Student: The target is an HTH iclR-type domain-containing protein, possibly a single domain of it: MDSGPVESPSGVGVIDKAALVLSALESGPATLAQLVSITHLARPTAHRIAVALEHHRLVSRDAHSRFTLGPRISELAGAAGEDRLLALAGPVLNALRDKTHESAQLYRRQGDMRVCVANAERPIGLRDSIPVGAALSMLAGSAAQVLLAWEEPERLHRGLQNARFNATVLSVVRRRGWAQSVGEREPGVASVSAPVRGAGGRVVAAISISGPIERMGRQPGALHGAAVIAAARHLSELLANSEAH

The starting design is a 94-residue minibinder: MDDDDLTVVVASRRDGRYPDTVVVARIRRNPDRPGRWDAELRARRRRPRGRPTFLADSAIVRSRRAAVRALRRMKRVFRRFGVDADELDRRLRR

Backbone model:
Amino acid sequence: MDSGPVESPSGVGVIDKAALVLSALESGPATLAQLVSITHLARPTAHRIAVALEHHRLVSRDAHSRFTLGPRISELAGAAGEDRLLALAGPVLNALRDKTHESAQLYRRQGDMRVCVANAERPIGLRDSIPVGAALSMLAGSAAQVLLAWEEPERLHRGLQNARFNATVLSVVRRRGWAQSVGEREPGVASVSAPVRGAGGRVVAAISISGPIERMGRQPGALHGAAVIAAARHLSELLANSEAH
Amino acid sequence: MDDDDLTVVVASRRDGRYPDTVVVARIRRNPDRPGRWDAELRARRRRPRGRPTFLADSAIVRSRRAAVRALRRMKRVFRRFGVDADELDRRLRR
């Protein structure tokens, strides 16, 4: 069969299998049966890999003997090369939320998705409540527009296929430096986003606010664009200053 | 957990405009503000069919009765996900 199983992507099959087990636990605790179902590994293989990861504390057990991500994950995250953007994001997001009274988020692109890597949620009331770790489509929303608008032409054309926004919208985003959306990602929700820039002026993230259209209005950028741009610029400057050390 | 605390599914739709959407109601004593109560409605789409939803509404109030009243006010926006007034009241009764 020409369409046989995909080869080991890394060339080291045991590592690829371990990655599948770890990925399966991102959504919470899992029994062995659930790991098998999610990973499509043979049951003895899934068990052997999970036990090996448990030996190294990358996996642990909860009170019901379900597999969970282990404490070594947090230790490695702390020891991994400093993620300067995430280290700087909290105070900037808190200030943006406090100024606008709407939930604030930081997104990074990951393949065909954008991931919420930090947030400062509006504390009470009706709100957009996107958790850290949530992966959202690149096909809709003001953060998706920001993350796509400065891409190279080939990537830009691919990103626009099936998008809820078009090339004209992205041209405006590039010219004015921010994006908005109204009901594009989720009915009843509006958002405003601006680019966070790293070395060479490259867009490395999008900073956003989002909330119900009833508060954000149908032109949320007119209401909040200046605040979102200022937050994006501030975070970009903090990132540049931290790199000088 | 306090006997007065409540976390309950108040809608779970398999069809209609928002299939596979679950709405959870929560009442609890506020862990950070003694004498205060949290009321929360949260909608979540179980599967990524169509657009995701992350809509939530919450309030901090002075009593459990006020928390129940807050949930009743919040339900209007969440009726699109199938929250029924009578079902909500029945699950919140003590």

Where do they meet?

Tutor: Every structure and effect here is predicted, and nothing comes from measurement. The binder's fourth strand runs along target residues 124–131, with binder F54, A56 and S58 making backbone hydrogen bonds to target S129, R127 and G125, respectively. Binder L55, D57 and V77 gather around target L126, while E40 and R42 reach over from the binder's third strand. Each round changes the best design so far, called the parent.

Student: What does F54L do in the fourth strand?

Tutor: Predicted binding is about the same, so the parent stays. The phenylalanine lies against target S129, I130, P131, A134 and L136. Leucine keeps the I130 contact and the backbone bond to S129, while binder F81 picks up target L126 and G188. The ring seems dispensable in this setting.

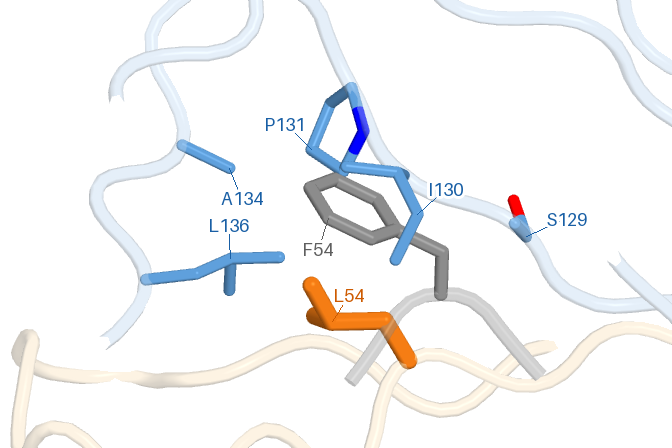
F54L is shown near target S129, I130, P131, A134 and L136, with the old side chain gray, the new one orange and target residues blue. The close-ups each come from a single predicted structure, whose polar contacts are dashed; a bond that most other predictions lack is treated as absent in the text.

Student: And E40D, in the third strand?

Tutor: It is predicted to impair binding. Glutamate forms a salt bridge with target R127, whereas aspartate finds no lasting partner, and the binder shifts. The charge is the same, so the shorter side chain probably lacks the reach.

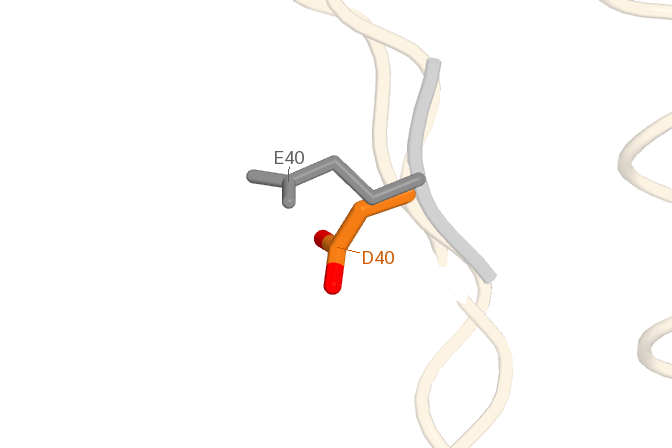
The E40D change is shown in close-up.

Student: How does D57Q fare, in the fourth strand?

Tutor: The modelled interaction gets much weaker. Glutamine still rests against target G125 and L126 but loses aspartate's hydrogen bond to the L126 backbone. That suggests a spot suited to a short, precisely placed acceptor.

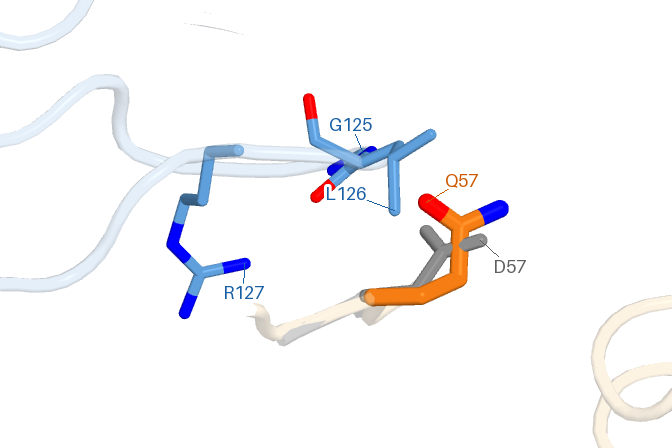
D57Q is shown with target G125, L126 and R127.

Student: What about a polar residue at 54, with F54T?

Tutor: The predicted effect is neutral, and the change is not kept. Threonine retains the backbone bond to target S129 and the contact with I130, and hydrogen-bonds to D128 and E186. The binder moves, bringing its R80 to target E214 and its F81 to target L126 and G188. These gains may offset the ring's lost packing.

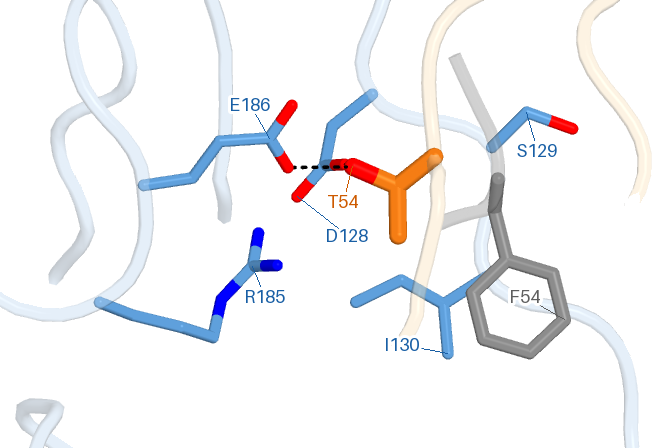
F54T appears beside target D128, S129, I130, R185 and E186.

Student: What happens with R42I, in the third strand?

Tutor: The predicted effect is negative. Arginine sits near the like charge of target R127 but also hydrogen-bonds to S129. Isoleucine holds on to neither, and as the binder shifts, its F54 leaves target I130, A134 and L136. Removing a possible repulsion apparently does not repay those losses.

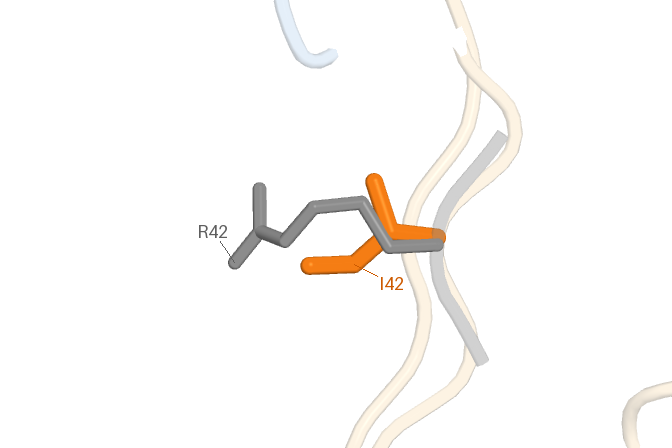
The R42I change is shown in close-up.

Student: And D57G?

Tutor: It is predicted to impair binding severely. Aspartate's contacts with target G125 and L126 give way to a complex that cannot be modelled reliably. Glycine removes the side-chain acceptor and may also loosen the strand. As with glutamine, losing the bond to L126 is a plausible cause.

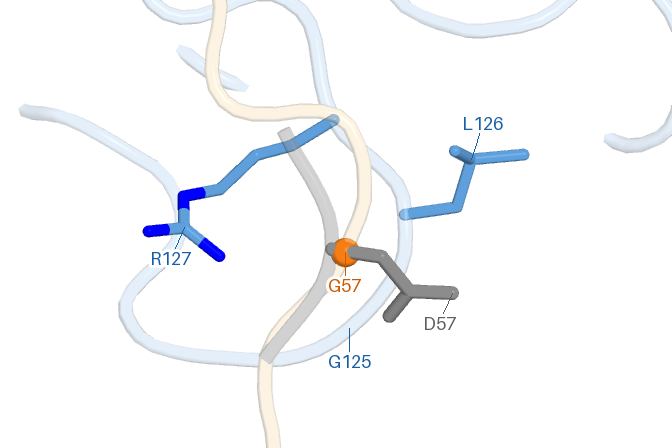
D57G is shown with target G125, L126 and R127.

Student: What does T53E do, earlier in that strand?

Tutor: The modelled interaction becomes far weaker. Threonine only grazes target E186, and glutamate only grazes S129, but the binder moves and its F54 loses the backbone bond to target S129 and the packing on I130. A negative charge near E186 may push this end of the strand out of place.

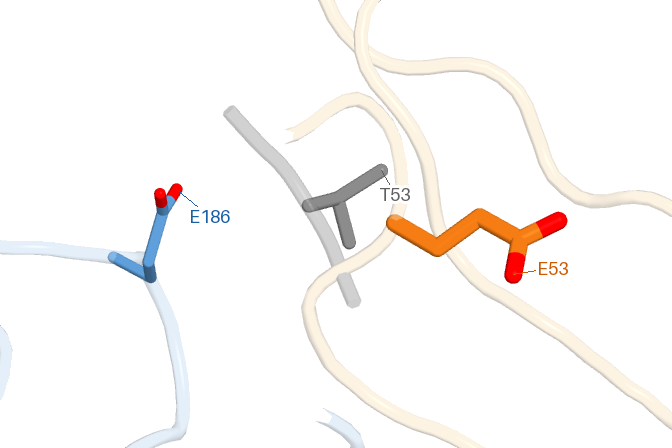
T53E appears beside target E186.

Student: How about F78Y, in the binder's helix?

Tutor: That is predicted to impair binding. Phenylalanine brushes target L126, while tyrosine has no persistent contact, though binder L55 gains target V189. These small differences do not explain the result.

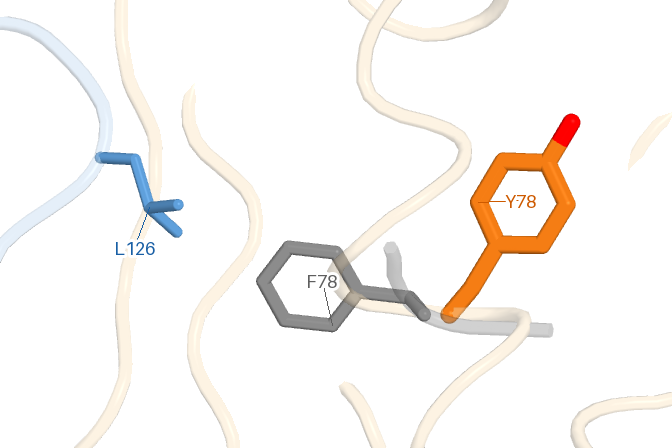
F78Y is shown with target L126.

Student: What comes of A56W, in the fourth strand?

Tutor: The predicted effect is strongly negative. Tryptophan keeps alanine's backbone bond and packing with target R127 and adds contact with S129. However, the binder shifts, its E40 loses the salt bridge to target R127, and its R42 loses the bond to target S129. The bulky ring probably crowds these neighbours, and new contacts with target E186 and P187 do not compensate.

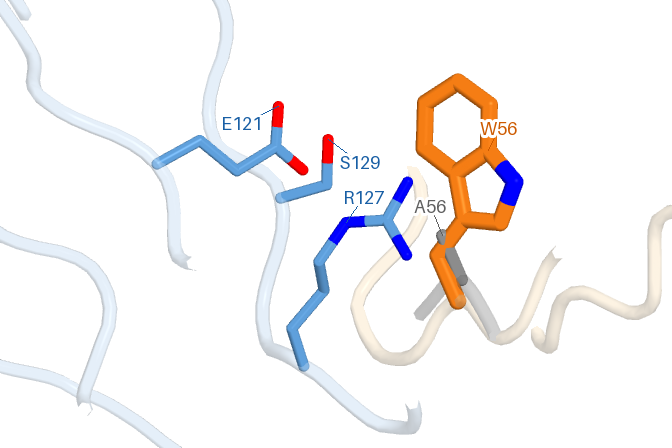
A56W appears among target E121, R127 and S129.

Student: And A56P?

Tutor: The modelled interaction is much weaker, and no trustworthy arrangement emerges. Alanine pairs its backbone with target R127. Proline has no amide hydrogen to donate and fits poorly within a strand, so it probably breaks that pairing.

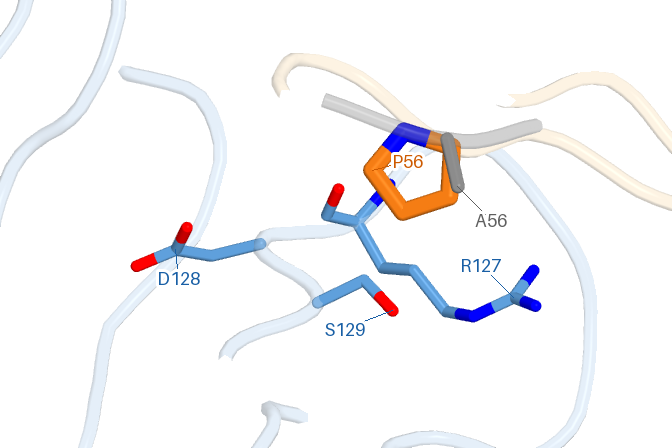
A56P is shown with target R127, D128 and S129.

Student: What does the loop change P19V do?

Tutor: It is predicted to improve binding, and this design becomes the parent. Proline has no stable contact, whereas valine rests against target T39. The binder resettles: its R14 bonds to the backbone of target T39 and its R44 forms a salt bridge with target E26, though its R42 lets go of target S129. Either the new packing or a less constrained loop could be responsible.

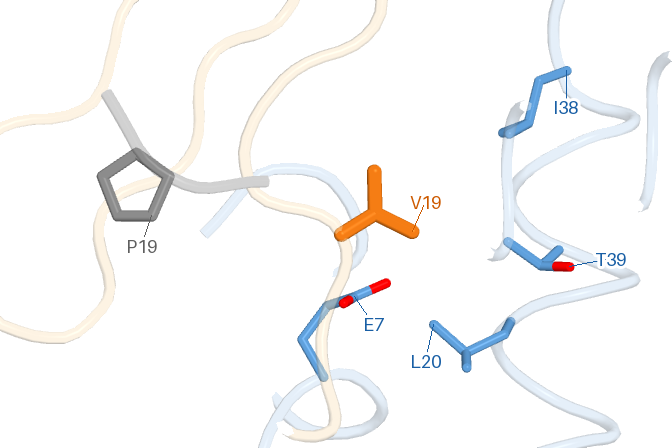
P19V appears with target E7, L20, I38 and T39.

Student: And D20N, next door in the second strand?

Tutor: Predicted binding is essentially unchanged, so the P19V parent stays. Neither side chain engages the target consistently. Binder R14 loses its bond to target T39, which suggests that bond matters little.

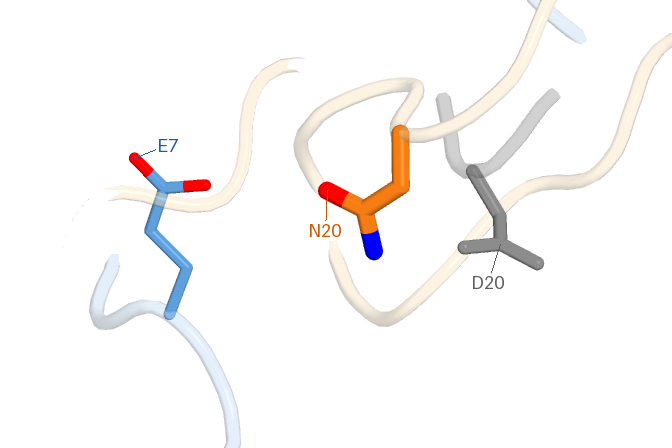
D20N is shown with target E7.

Student: How does R13H fare, in the first strand?

Tutor: The modelled interaction holds level, and the change is left behind. Both arginine and histidine merely skim target H40, so there seems little to gain or lose.

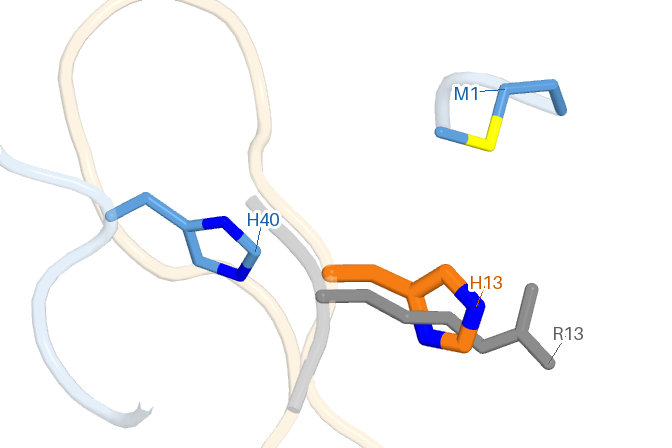
R13H appears beside target M1 and H40.

Student: What about G50E, in the loop before the fourth strand?

Tutor: The predicted effect is positive, and G50E joins P19V in the parent. Glycine has no regular partner, but glutamate lies against target M113 and L136 and hydrogen-bonds to the S137 backbone. Its methylene groups plausibly suit the nonpolar patch while its tip accepts the bond. The binder also shifts, so its R45 pairs with target E186, its R47 bonds to the backbone of target R185, and its R42 regains target S129. Some contacts with target I38, T39 and H40 are given up.

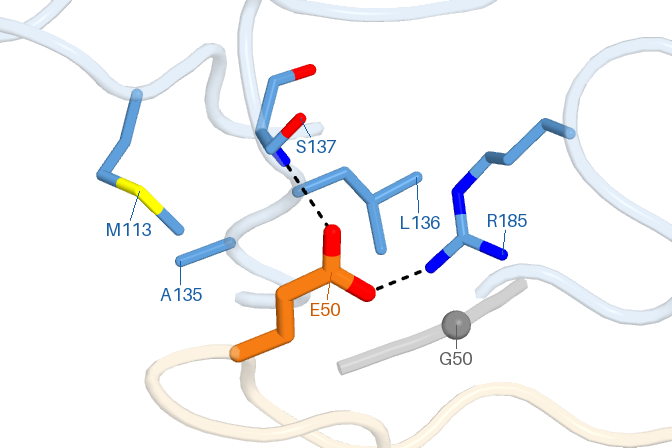
G50E is shown with target M113, A135, L136, S137 and R185.

Student: What does R13Y do on this parent?

Tutor: The modelled interaction gets weaker. Neither residue has a lasting target contact here, yet the binder moves and its R45 and R47 lose their salt bridges to target E186. The effect seems indirect, and the local contacts do not explain it.

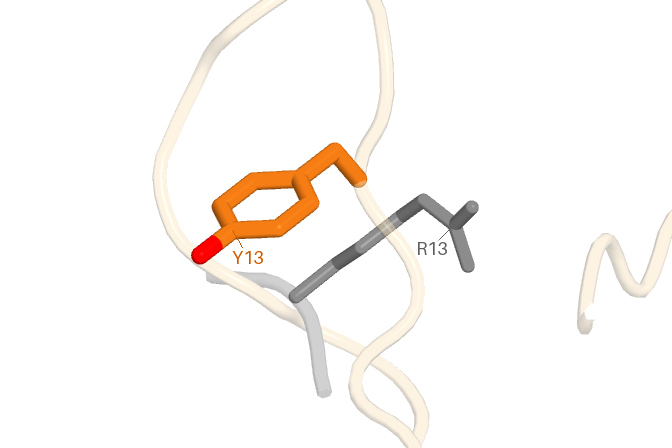
The R13Y change is shown in close-up.

Student: And reversing a loop charge with D32R?

Tutor: It makes no appreciable difference to predicted binding, and the parent stays. Neither side chain settles against the target, so the charge probably has little to act on.

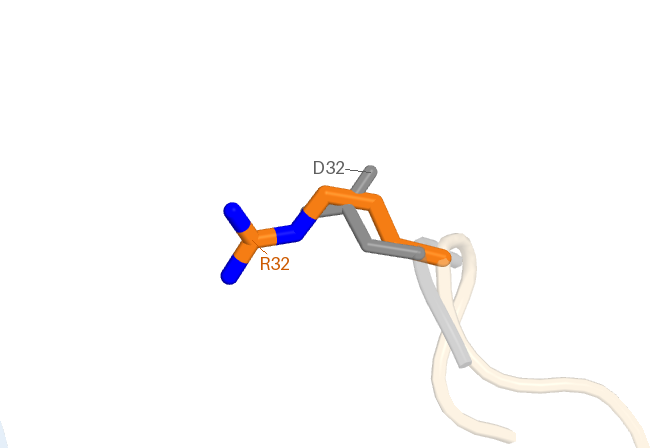
The D32R change is shown in close-up.

Student: How does the round with R47L go, in the loop after the third strand?

Tutor: It is predicted to impair binding. Arginine forms a salt bridge with target E186 and bonds to the R185 backbone, despite the like charge of R185. Leucine can do neither and meets target V6 instead. In the shifted complex, binder R45 loses target E186, and binder E50 loses target L136 and S137, so R47 may help position the whole loop.

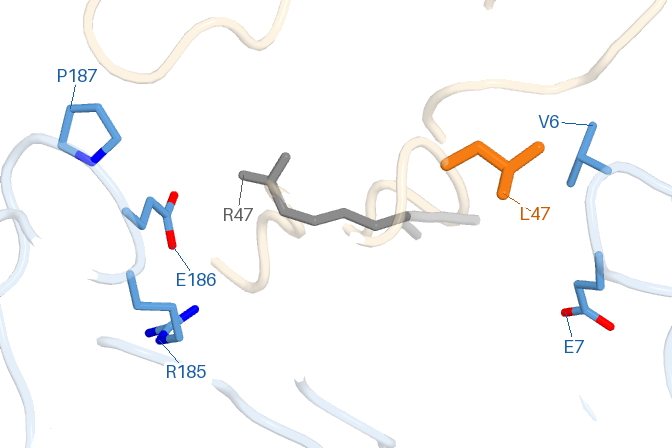
R47L appears with target V6, E7, R185, E186 and P187.

Student: What happens with F54I?

Tutor: The predicted effect is strongly negative. Phenylalanine touches target S129 and P131 and pairs with the S129 backbone, while isoleucine only lies against E186. Leucine and threonine both keep that backbone bond, so its loss is the likeliest cause. Branching near the backbone is not a sufficient explanation, since threonine shares it, and those rounds also use a different parent.

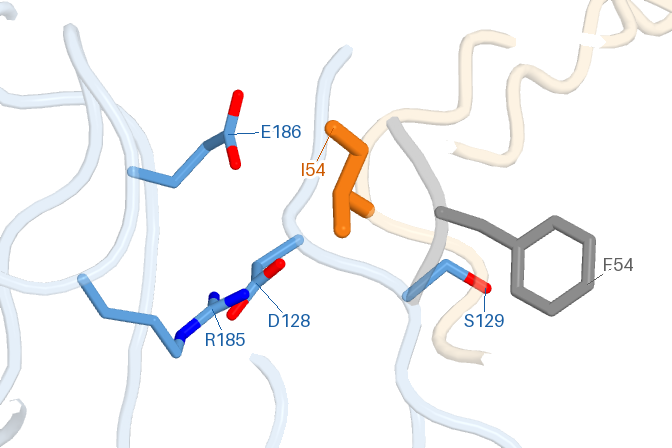
F54I is shown with target D128, S129, R185 and E186.

Student: Which design is best overall?

Tutor: The one carrying P19V and G50E, whose predicted binding is far better than the starting design's: MDDDDLTVVVASRRDGRYVDTVVVARIRRNPDRPGRWDAELRARRRRPRERPTFLADSAIVRSRRAAVRALRRMKRVFRRFGVDADELDRRLRR

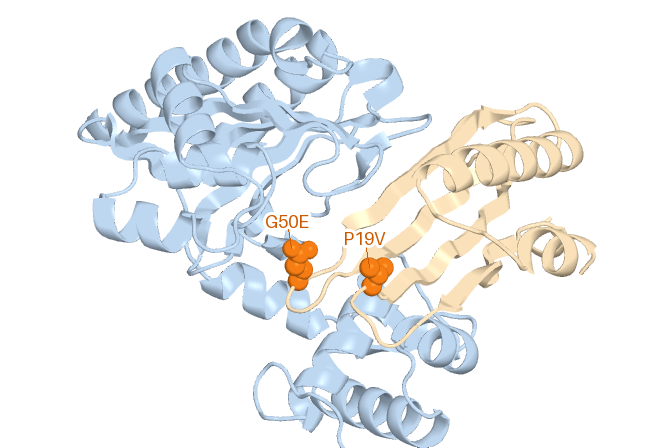
The whole final complex is shown with the target pale blue, the binder pale orange and the side chains changed by P19V and G50E as orange spheres.

Student: So what does this target want from a binder?

Tutor: The predictions favor a strand whose positions 54, 56 and 58 pair with the backbone of target S129, R127 and G125. They favor a small alanine at 56, aspartate at 57 to bond to target L126, and threonine over glutamate at 53. Position 54 accepts leucine or threonine in the starting design, where the pairing survives. Beside the strand, binder E40 supplies an acid long enough to reach target R127, binder R42 bonds to target S129, and the binder's nonpolar L55, V77 and F81 cover target L126.

In the binder's loops, the predictions favor valine at 19, glutamate at 50 against target M113, L136 and S137, and arginine at 47 facing target E186. They argue against bulk or proline at 56, glutamine or glycine at 57, isoleucine at 54, tyrosine at 13 or 78, and trading a hydrogen-bonding arginine for a nonpolar residue merely because a like charge lies nearby.